The site on this DUF6088 family protein from Pseudomonadota posed a problem of mixed chemistry. Aliphatic and aromatic side chains lay across helices, strands and loops, with polar backbone groups exposed among them. A minibinder had to cover the greasy surface while leaving those polar groups either water or a hydrogen-bond partner. Every structure and binding outcome described here was computed, and none was measured.

Target sequence: MKNISESCFYFIAGHGKGWAFSPSDLAGRFSRQQADNLLSDLTWQGKIRRVARGMYDYPRYSELLQMTLAPDIAEVAAAYARKFGWRIEVSGESALNLLGVSTQV

Starting binder sequence: NKILRKIERLLKILEENIKKLKKRNPKKAEEYSKIKENHKKAVEKVAKEGDTEETKKELSEILKILIQTLLNFVFEENPGDLEKKIKKVLQ

In silico complex, binder last:
Amino acid sequence: MKNISESCFYFIAGHGKGWAFSPSDLAGRFSRQQADNLLSDLTWQGKIRRVARGMYDYPRYSELLQMTLAPDIAEVAAAYARKFGWRIEVSGESALNLLGVSTQV
Amino acid sequence: NKILRKIERLLKILEENIKKLKKRNPKKAEEYSKIKENHKKAVEKVAKEGDTEETKKELSEILKILIQTLLNFVFEENPGDLEKKIKKVLQ
């Protein structure tokens, strides 16, 4: 028998490392108040990472780079799209260009 | 090697932007400098292994991660509402 915090973490981990999500992705399993509290607690424990207000990820470690990776912006965009019903079709290189980073790739 | 050239270009861009950040936020600039050095080390190690299908896959992974590093740098350099910045990109 797992406590509610472990149950929440296993649900998150089941989506895989690099997954980004908001409390809305926990709907149907937890009330909004429960989701907010659980995600705050998991963040404090270091099991997930808060990447923005109301946005979290399950951080990925790269053996190739020997470091924990920054959030995957495509995953973050997908999480916002799920929350708000947006359509997403922009590639990572196109996103750099759209944000005004001169990358000429 | 086309992937390697892209990585080298993006690392140069990252380095230039870290220099700009250094005066405003030296702790964050140091964090990104360490990230940059980890990318450089990984590229050098993989490139020394030769031009194989495995090293091409590893270089492609390094490139993907480097793009994410730059996107995160841009979002942090412009600290406004991440939600609005993402929405603007998707529209």
């Amino acid at each position: 028998m797992k406590n509610i915090s472990e149950s929440c973490f296993y649900f998150i981990a089941g989506h895989g490392k690099g997954w980004a999500f908001s409390p809305s992705d926990l709907a149907g399993r937890f009330s909004r108040q429960q989701a907010d509290n659980l995600l705050s607690d998991l963040t404090w424990q270091g099991k997930i990472r808060r990447v923005a207000r109301g946005m979290y990820d399950y951080p990925r470690y790269s053996e190739l780079l020997q470091m924990t990776l920054a959030p995957d912006i495509a995953e973050v965009a997908a999480a916002y799209a799920r929350k708000f019903g947006w359509r997403i079709e922009v590639s990572g290189e196109s996103a750099l260009n759209l944000l005004g980073v001169s990358t000429q790739v | 090697n086309k992937i390697l050239r892209k990585i080298e270009r993006l690392l140069k861009i990252l380095e230039e932007n870290i220099k700009k950040l250094k005066k405003r936020n030296p702790k964050k600039a140091e964090e990104y400098s360490k990230i940059k050095e980890n990318h450089k080390k990984a590229v050098e190690k993989v490139a020394k292994e030769g031009d194989t299908e495995e090293t091409k896959k590893e270089l492609s992974e390094i490139l993907k991660i480097l793009i994410q590093t730059l996107l995160n740098f841009v979002f942090e350099e412009n600290p406004g509402d991440l939600e609005k910045k993402i929405k603007k990109v998707l529209q």

The binder began with its helices 2 and 3 against the target's loop around L64, L65 and M67. Helix 3 continued past the target's I73 and L99, and helix 4 met the target's Y80, F84 and W86. A script chose the mutations, making each variant from the running best. Mutated residues are always the binder's, and the residues they touch are the target's.

N38W+F75W+E83L changed residues that had touched M67 (N38), I73 and L99 (F75), and Y80 and F84 (E83). The model rated this variant far less likely to bind. The binder took a different pose, with W38 on L64, W75 on V51, A70, P71 and T103, and L83 on L96. The two bulky indoles may not have fitted the original arrangement.

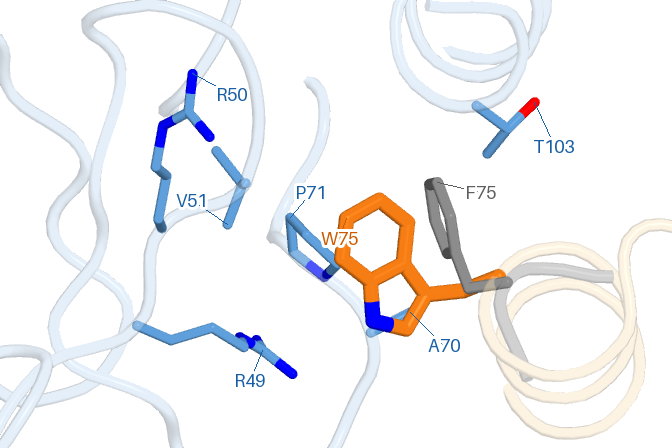
F75W near target V51, A70, P71 and T103, with the old binder laid onto the new pose, the old side chain gray, the new one orange and target residues blue. In every panel, a dashed line is a polar contact in that particular model; some don't hold up in repeat predictions, and the text doesn't count them.

N38H+N72F+F75V again altered N38 and F75, along with N72, which had touched A70 and hydrogen-bonded to the P71 backbone. The predicted likelihood of binding stayed about the same. H38 bonded to the backbone of L65 and Q66, F72 covered A70, P71 and I73, and V75 kept only I73. The binder's Q68 lost its bond to the I73 backbone, so gains and losses may have cancelled.

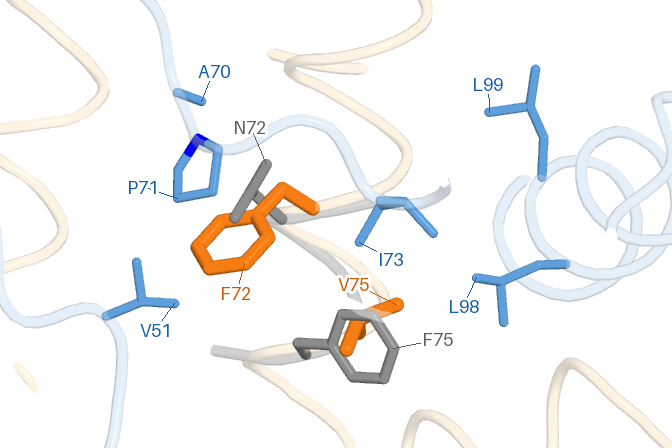
N72F and F75V beside target A70, P71, I73 and L99.

E58K+K85E reversed two charges, at E58, which lay against L64, and K85, which had no steady contact. By the model, the variant was less likely to bind. K58 still reached L64, but the pose shifted, and the binder's E61 lost its salt bridge to the target's R60. A lysine in that neighborhood may have been electrostatically unfavorable.

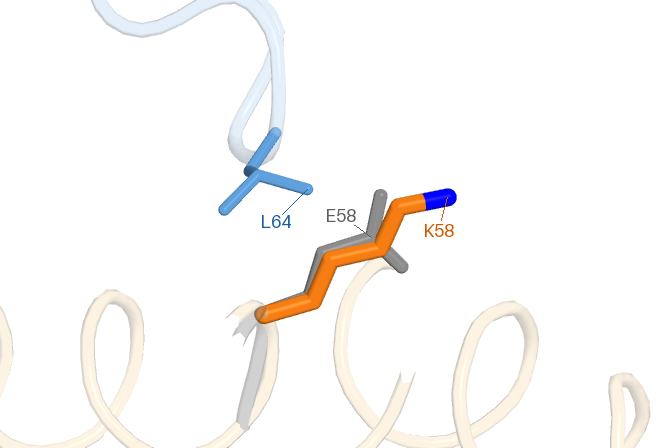
E58K beside target L64, with the old binder laid onto the new pose.

L10F+I13L+E83R involved L10, which had no steady contact, I13, which grazed V101 and S102, and E83, on Y80 and F84. The variant was about as likely to bind in the model. F10 reached E93 and L96, L13 settled on V101 and S102, and R83 added W86. The binder's K6 also formed a salt bridge with the target's E93, yet these extra contacts brought no clear benefit.

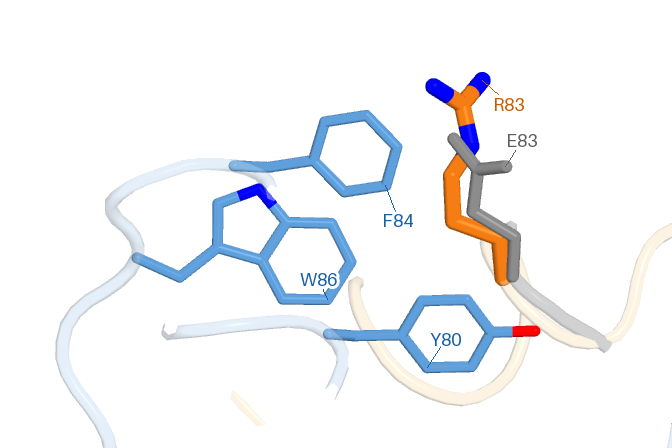
E83R beside target Y80, F84 and W86.

I35L+Q68L+L70Y replaced I35, on M67, Q68, which touched D72 and bonded to the I73 backbone, and L70, which brushed L96. Binding became far less likely by the model, which could not place the binder reliably. Leucine cannot supply glutamine's hydrogen bond, but there were no dependable contacts to test that explanation.

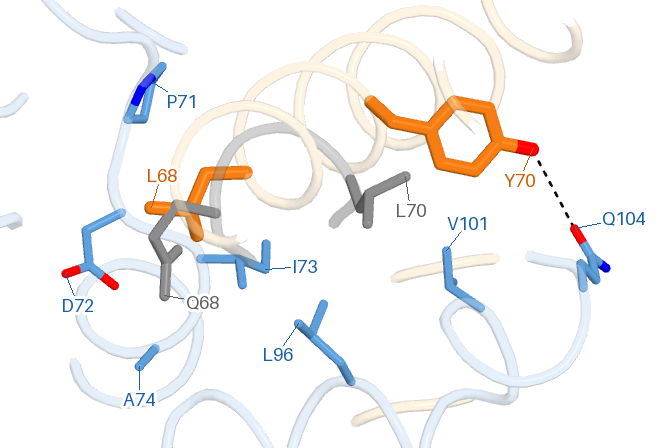
Q68L and L70Y near target D72, I73 and L96.

L10F+I67F put rings in place of the uninvolved L10 and of I67, which had rested on G92, E93 and L96. This pair was modelled as less likely to bind. F10 made no steady contact, and F67 only skimmed L99. The ring at 67 probably fitted poorly where the branched isoleucine had sat.

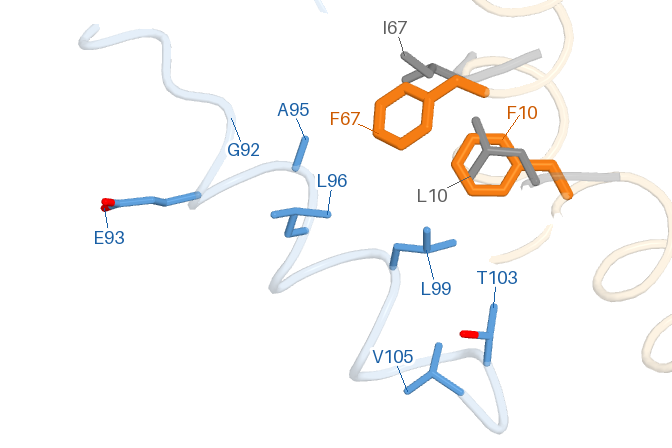
I67F and L10F near target G92, E93, L96 and L99.

R9K+E58F+E83N changed R9, which had no steady contact, and the glutamates on L64 and on Y80 and F84. The model judged binding far less likely. No trustworthy pose emerged, leaving the cause unclear, although two acidic interface residues had gone at once.

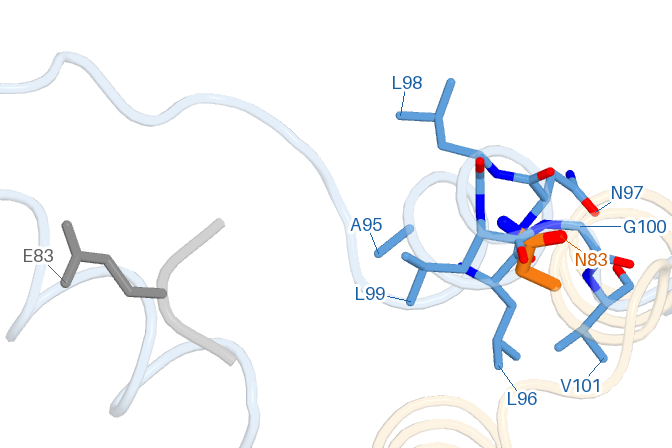
E83N near target L96, N97 and L99, with the variant laid onto the earlier design's pose.

L71R+N72F+F75V replaced L71, which had touched I73, A95, L96 and L99, together with N72 on A70 and P71 and F75 on I73 and L99. By the model this variant was more likely to bind, and it became the running best. In a shifted pose, R71 lay along I73 and L96, F72 covered A70, P71 and I73, and V75 held I73 and L99. The binder's Q68 switched its backbone bond from the target's I73 to A70. Arginine's long aliphatic stem can cover hydrophobic surface while its charged tip stays hydrated. The earlier tie with N72F+F75V pointed toward R71, but that variant had also carried N38H, so the credit remained shared.

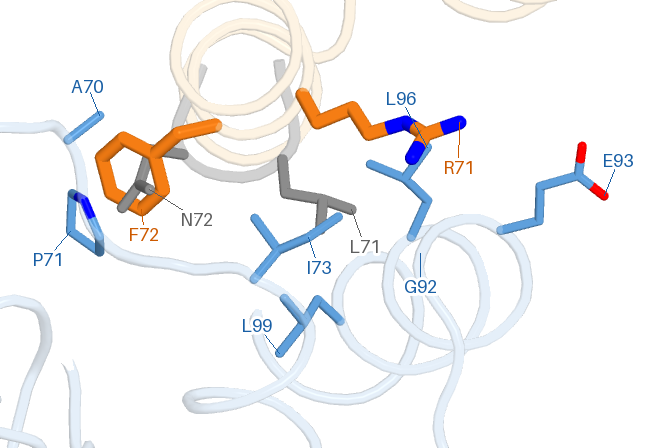
L71R and N72F beside target A70, P71, I73 and L96.

E58N+R71E+V75E altered E58 on L64, R71 on I73 and L96, and V75 on I73 and L99. The result was far less likely to bind, according to the model. The pose shifted, and N58 kept L64, but E71 touched only A95 and E75 scarcely reached I73. Two carboxylates facing this greasy patch were probably costly to strip of water.

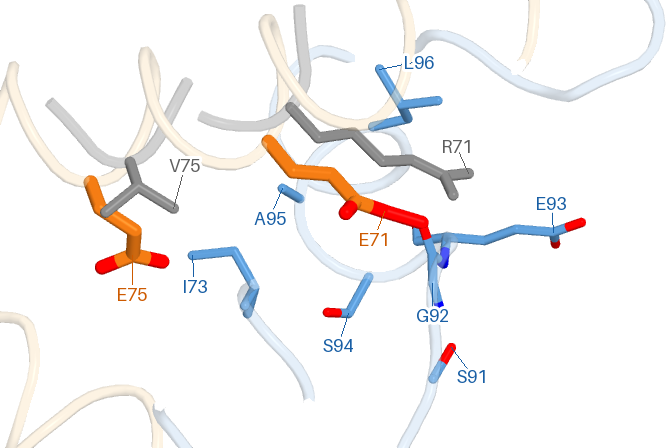
R71E and V75E near target I73, A95 and L96.

V74I+E83H changed two residues that both touched L96 in the running best. The model found the variant more likely to bind, and both mutations were carried forward. With another shift in pose, I74 met L99 and H83 lay against Y80 and F84. The binder's F72 traded the target's A70 for V51, and its L82 regained the target's A52 and Y80. An imidazole against aromatic rings and a slightly larger aliphatic side chain plausibly seated helices 3 and 4 better.

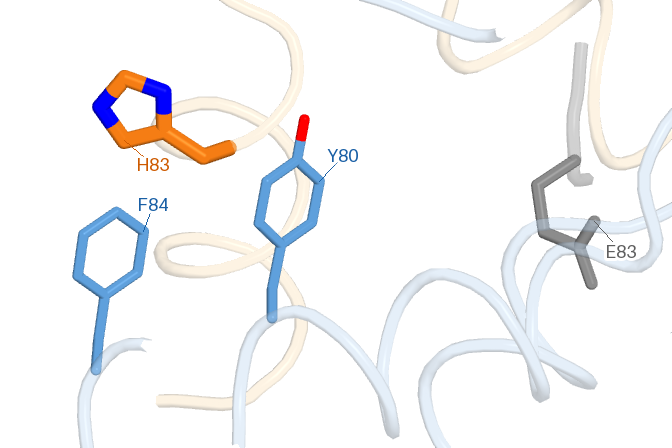
E83H beside target Y80 and F84, with the old binder laid onto the new pose.

N38H+F72Y changed N38, on M67, and added a hydroxyl to F72, which covered V51, P71 and I73. The predicted chance of binding fell. H38 bonded to the L65 backbone, but Y72 lost V51, and the binder's V89 and L90 lost the target's L96 and G92, respectively. The hydroxyl may have been unwelcome on this nonpolar surface.

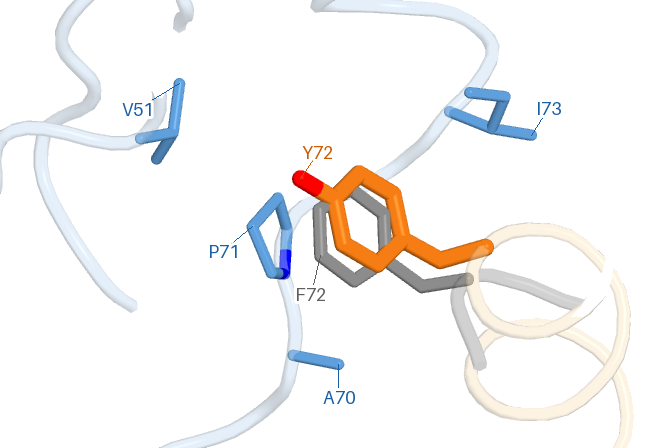
F72Y near target V51, P71 and I73.

Q68Y+F72Y paired the same mutation at F72 with one at Q68, which touched P71 and D72 and bonded to the A70 backbone. The variant was less likely to bind, by the model. Y72 kept all of phenylalanine's partners and added A70, whereas Y68 made no steady contact, and the binder's R71 left the target's I73. Losing the glutamine's backbone bond was a plausible cause.

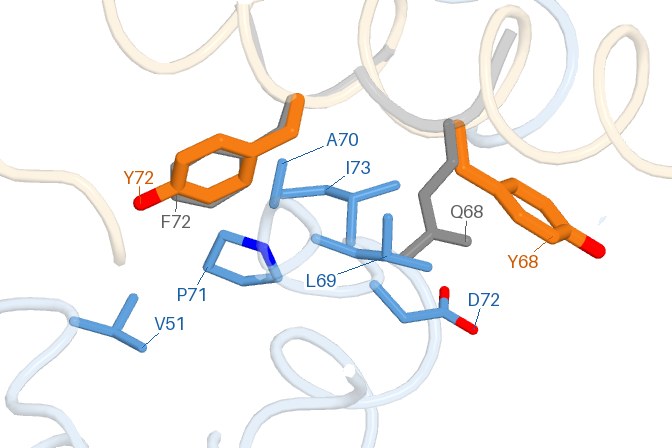
F72Y and Q68Y near target A70, P71, D72 and I73.

R71L+V75F+H83Q restored the starting residues at 71 and 75, where R71 and V75 both touched I73, and replaced H83 on Y80 and F84. In the model, this made binding less likely. L71 reached I73, A95 and L99, F75 stayed on I73, and Q83 added W86. The pose shifted, however, and the binder's Q68 lost its bond to the target's A70. More hydrophobic bulk may have moved helix 3 out of its preferred seat.

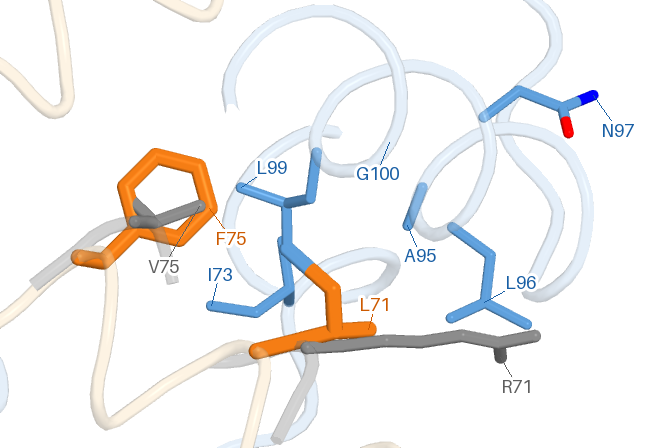
R71L and V75F near target I73, A95 and L99.

Q68I+T69V+R71Y removed three polar side chains from helix 3: Q68, bonded to A70, T69, grazing A70, and R71, on I73. The model considered this variant far less likely to bind and gave it no dependable placement. Lost hydrogen bonding could have contributed, as could two β-branched residues side by side in a helix.

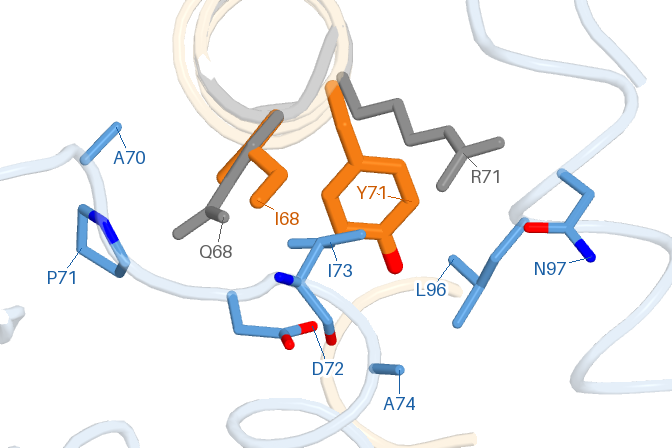
Q68I and R71Y near target A70, P71, D72 and I73, with the variant laid onto the earlier design's pose.

E58W+F72Y+V75N changed E58 on L64, F72 on V51, P71 and I73, and V75 on I73. Predicted binding became far less likely. The pose was too uncertain to read, though a hydroxyl and an amide beside the target's I73 would both have been awkward to bury.

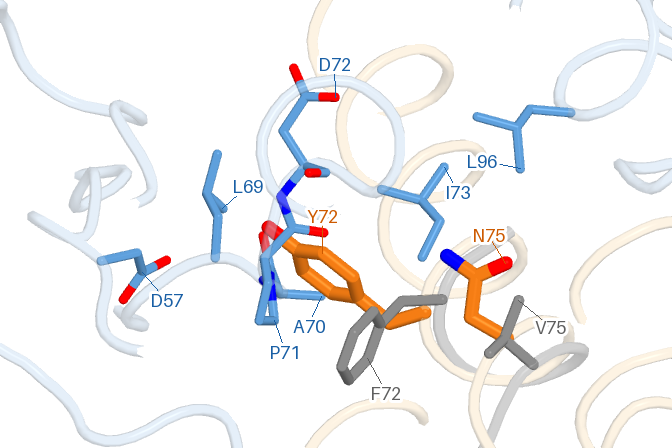
F72Y and V75N near target P71, D72 and I73, with the variant laid onto the earlier design's pose.

R71L+H83Q replaced R71 on I73 and H83 on Y80 and F84, this time leaving V75 in place. The model scored the pair as less likely to bind. L71 touched A95 and L99 but not I73, and Q83 again added W86, while the binder's V89 and L90 lost contacts around the target's G92, A95 and L96. The earlier decline therefore had not required V75F, although the roles of 71 and 83 remained entangled.

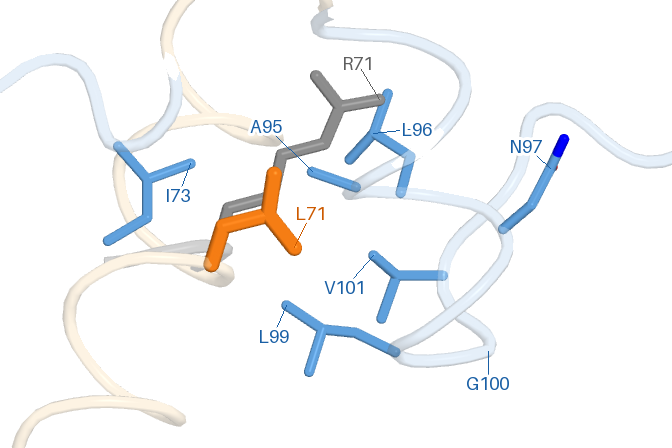
R71L near target I73, A95 and L99.

R9L+T69K+L90K altered the noncontacting R9, T69 at the edge of A70, and L90, which sat against W86, G92 and L96. By the model, the variant was far less likely to bind. It had no reliable pose, and a charge in L90's hydrophobic niche was a likely but unproven cause.

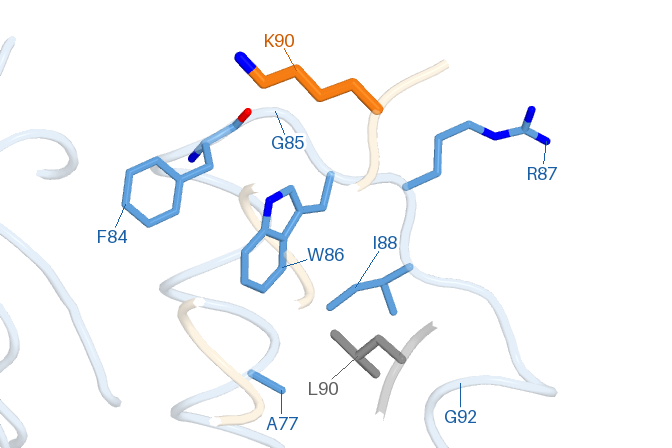
L90K near target W86, I88 and G92, with the variant laid onto the earlier design's pose.

N17R+E44K+S60I changed one residue in each of helices 1, 2 and 3, none in steady contact with the target. The model made this variant more likely to bind, and it became the running best. The new side chains also stayed off the target, while the binder's A42 gained the target's L65 and its I62 lost that contact. This small exchange did not explain the gain, which may have come through the binder's own fold or charge.

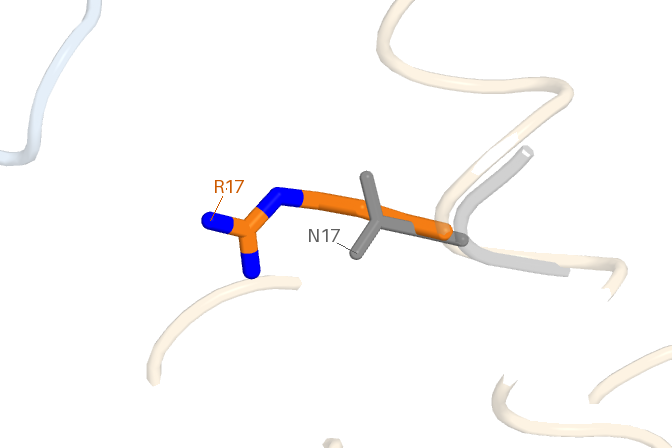
N17R, with no target residue close enough to be drawn.

That design was the best overall. It carried N17R+E44K+S60I+L71R+N72F+V74I+F75V+E83H and was predicted to be far more likely to bind than the start, with a confidently modelled interface.

Final binder sequence: NKILRKIERLLKILEERIKKLKKRNPKKAEEYSKIKENHKKAVKKVAKEGDTEETKKELIEILKILIQTLRFFIVEENPGDLHKKIKKVLQ

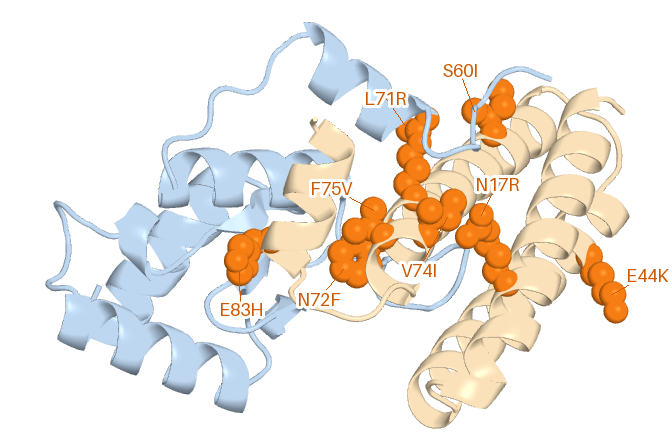
The whole final complex, with the target pale blue, the binder pale orange and the side chains that differ from the start as orange spheres.

The predictions favored a hydrophobic face on helix 3 with two polar anchors. The binder's F72 covered the target's V51, P71 and I73, a small V75 met I73, and I74 met L99. The binder's Q68 bonded to the target's A70 backbone, and in the final model R71 laid its stem on the target's I73 and L99 while bonding to the backbone of N97 and V101. On helix 4, the predictions favored H83 against the target's Y80 and F84, with aliphatic L82, I86, V89 and L90 covering the surface from the target's Y80 and W86 to L96. At the other end, the binder's I35, H39, E58 and I65 stayed against the target's loop from L64 to L69.

Every variant that replaced the binder's E58 or Q68, or put tyrosine at 72, was predicted to fare worse. So were those with acids at 71 and 75, phenylalanine at 67, tryptophan or asparagine at 75, or lysine at 90. Each of these came with other mutations, so they are cautions and not isolated effects. Overall, the predictions favored close-fitting side chains and preserved backbone hydrogen bonds over added bulk.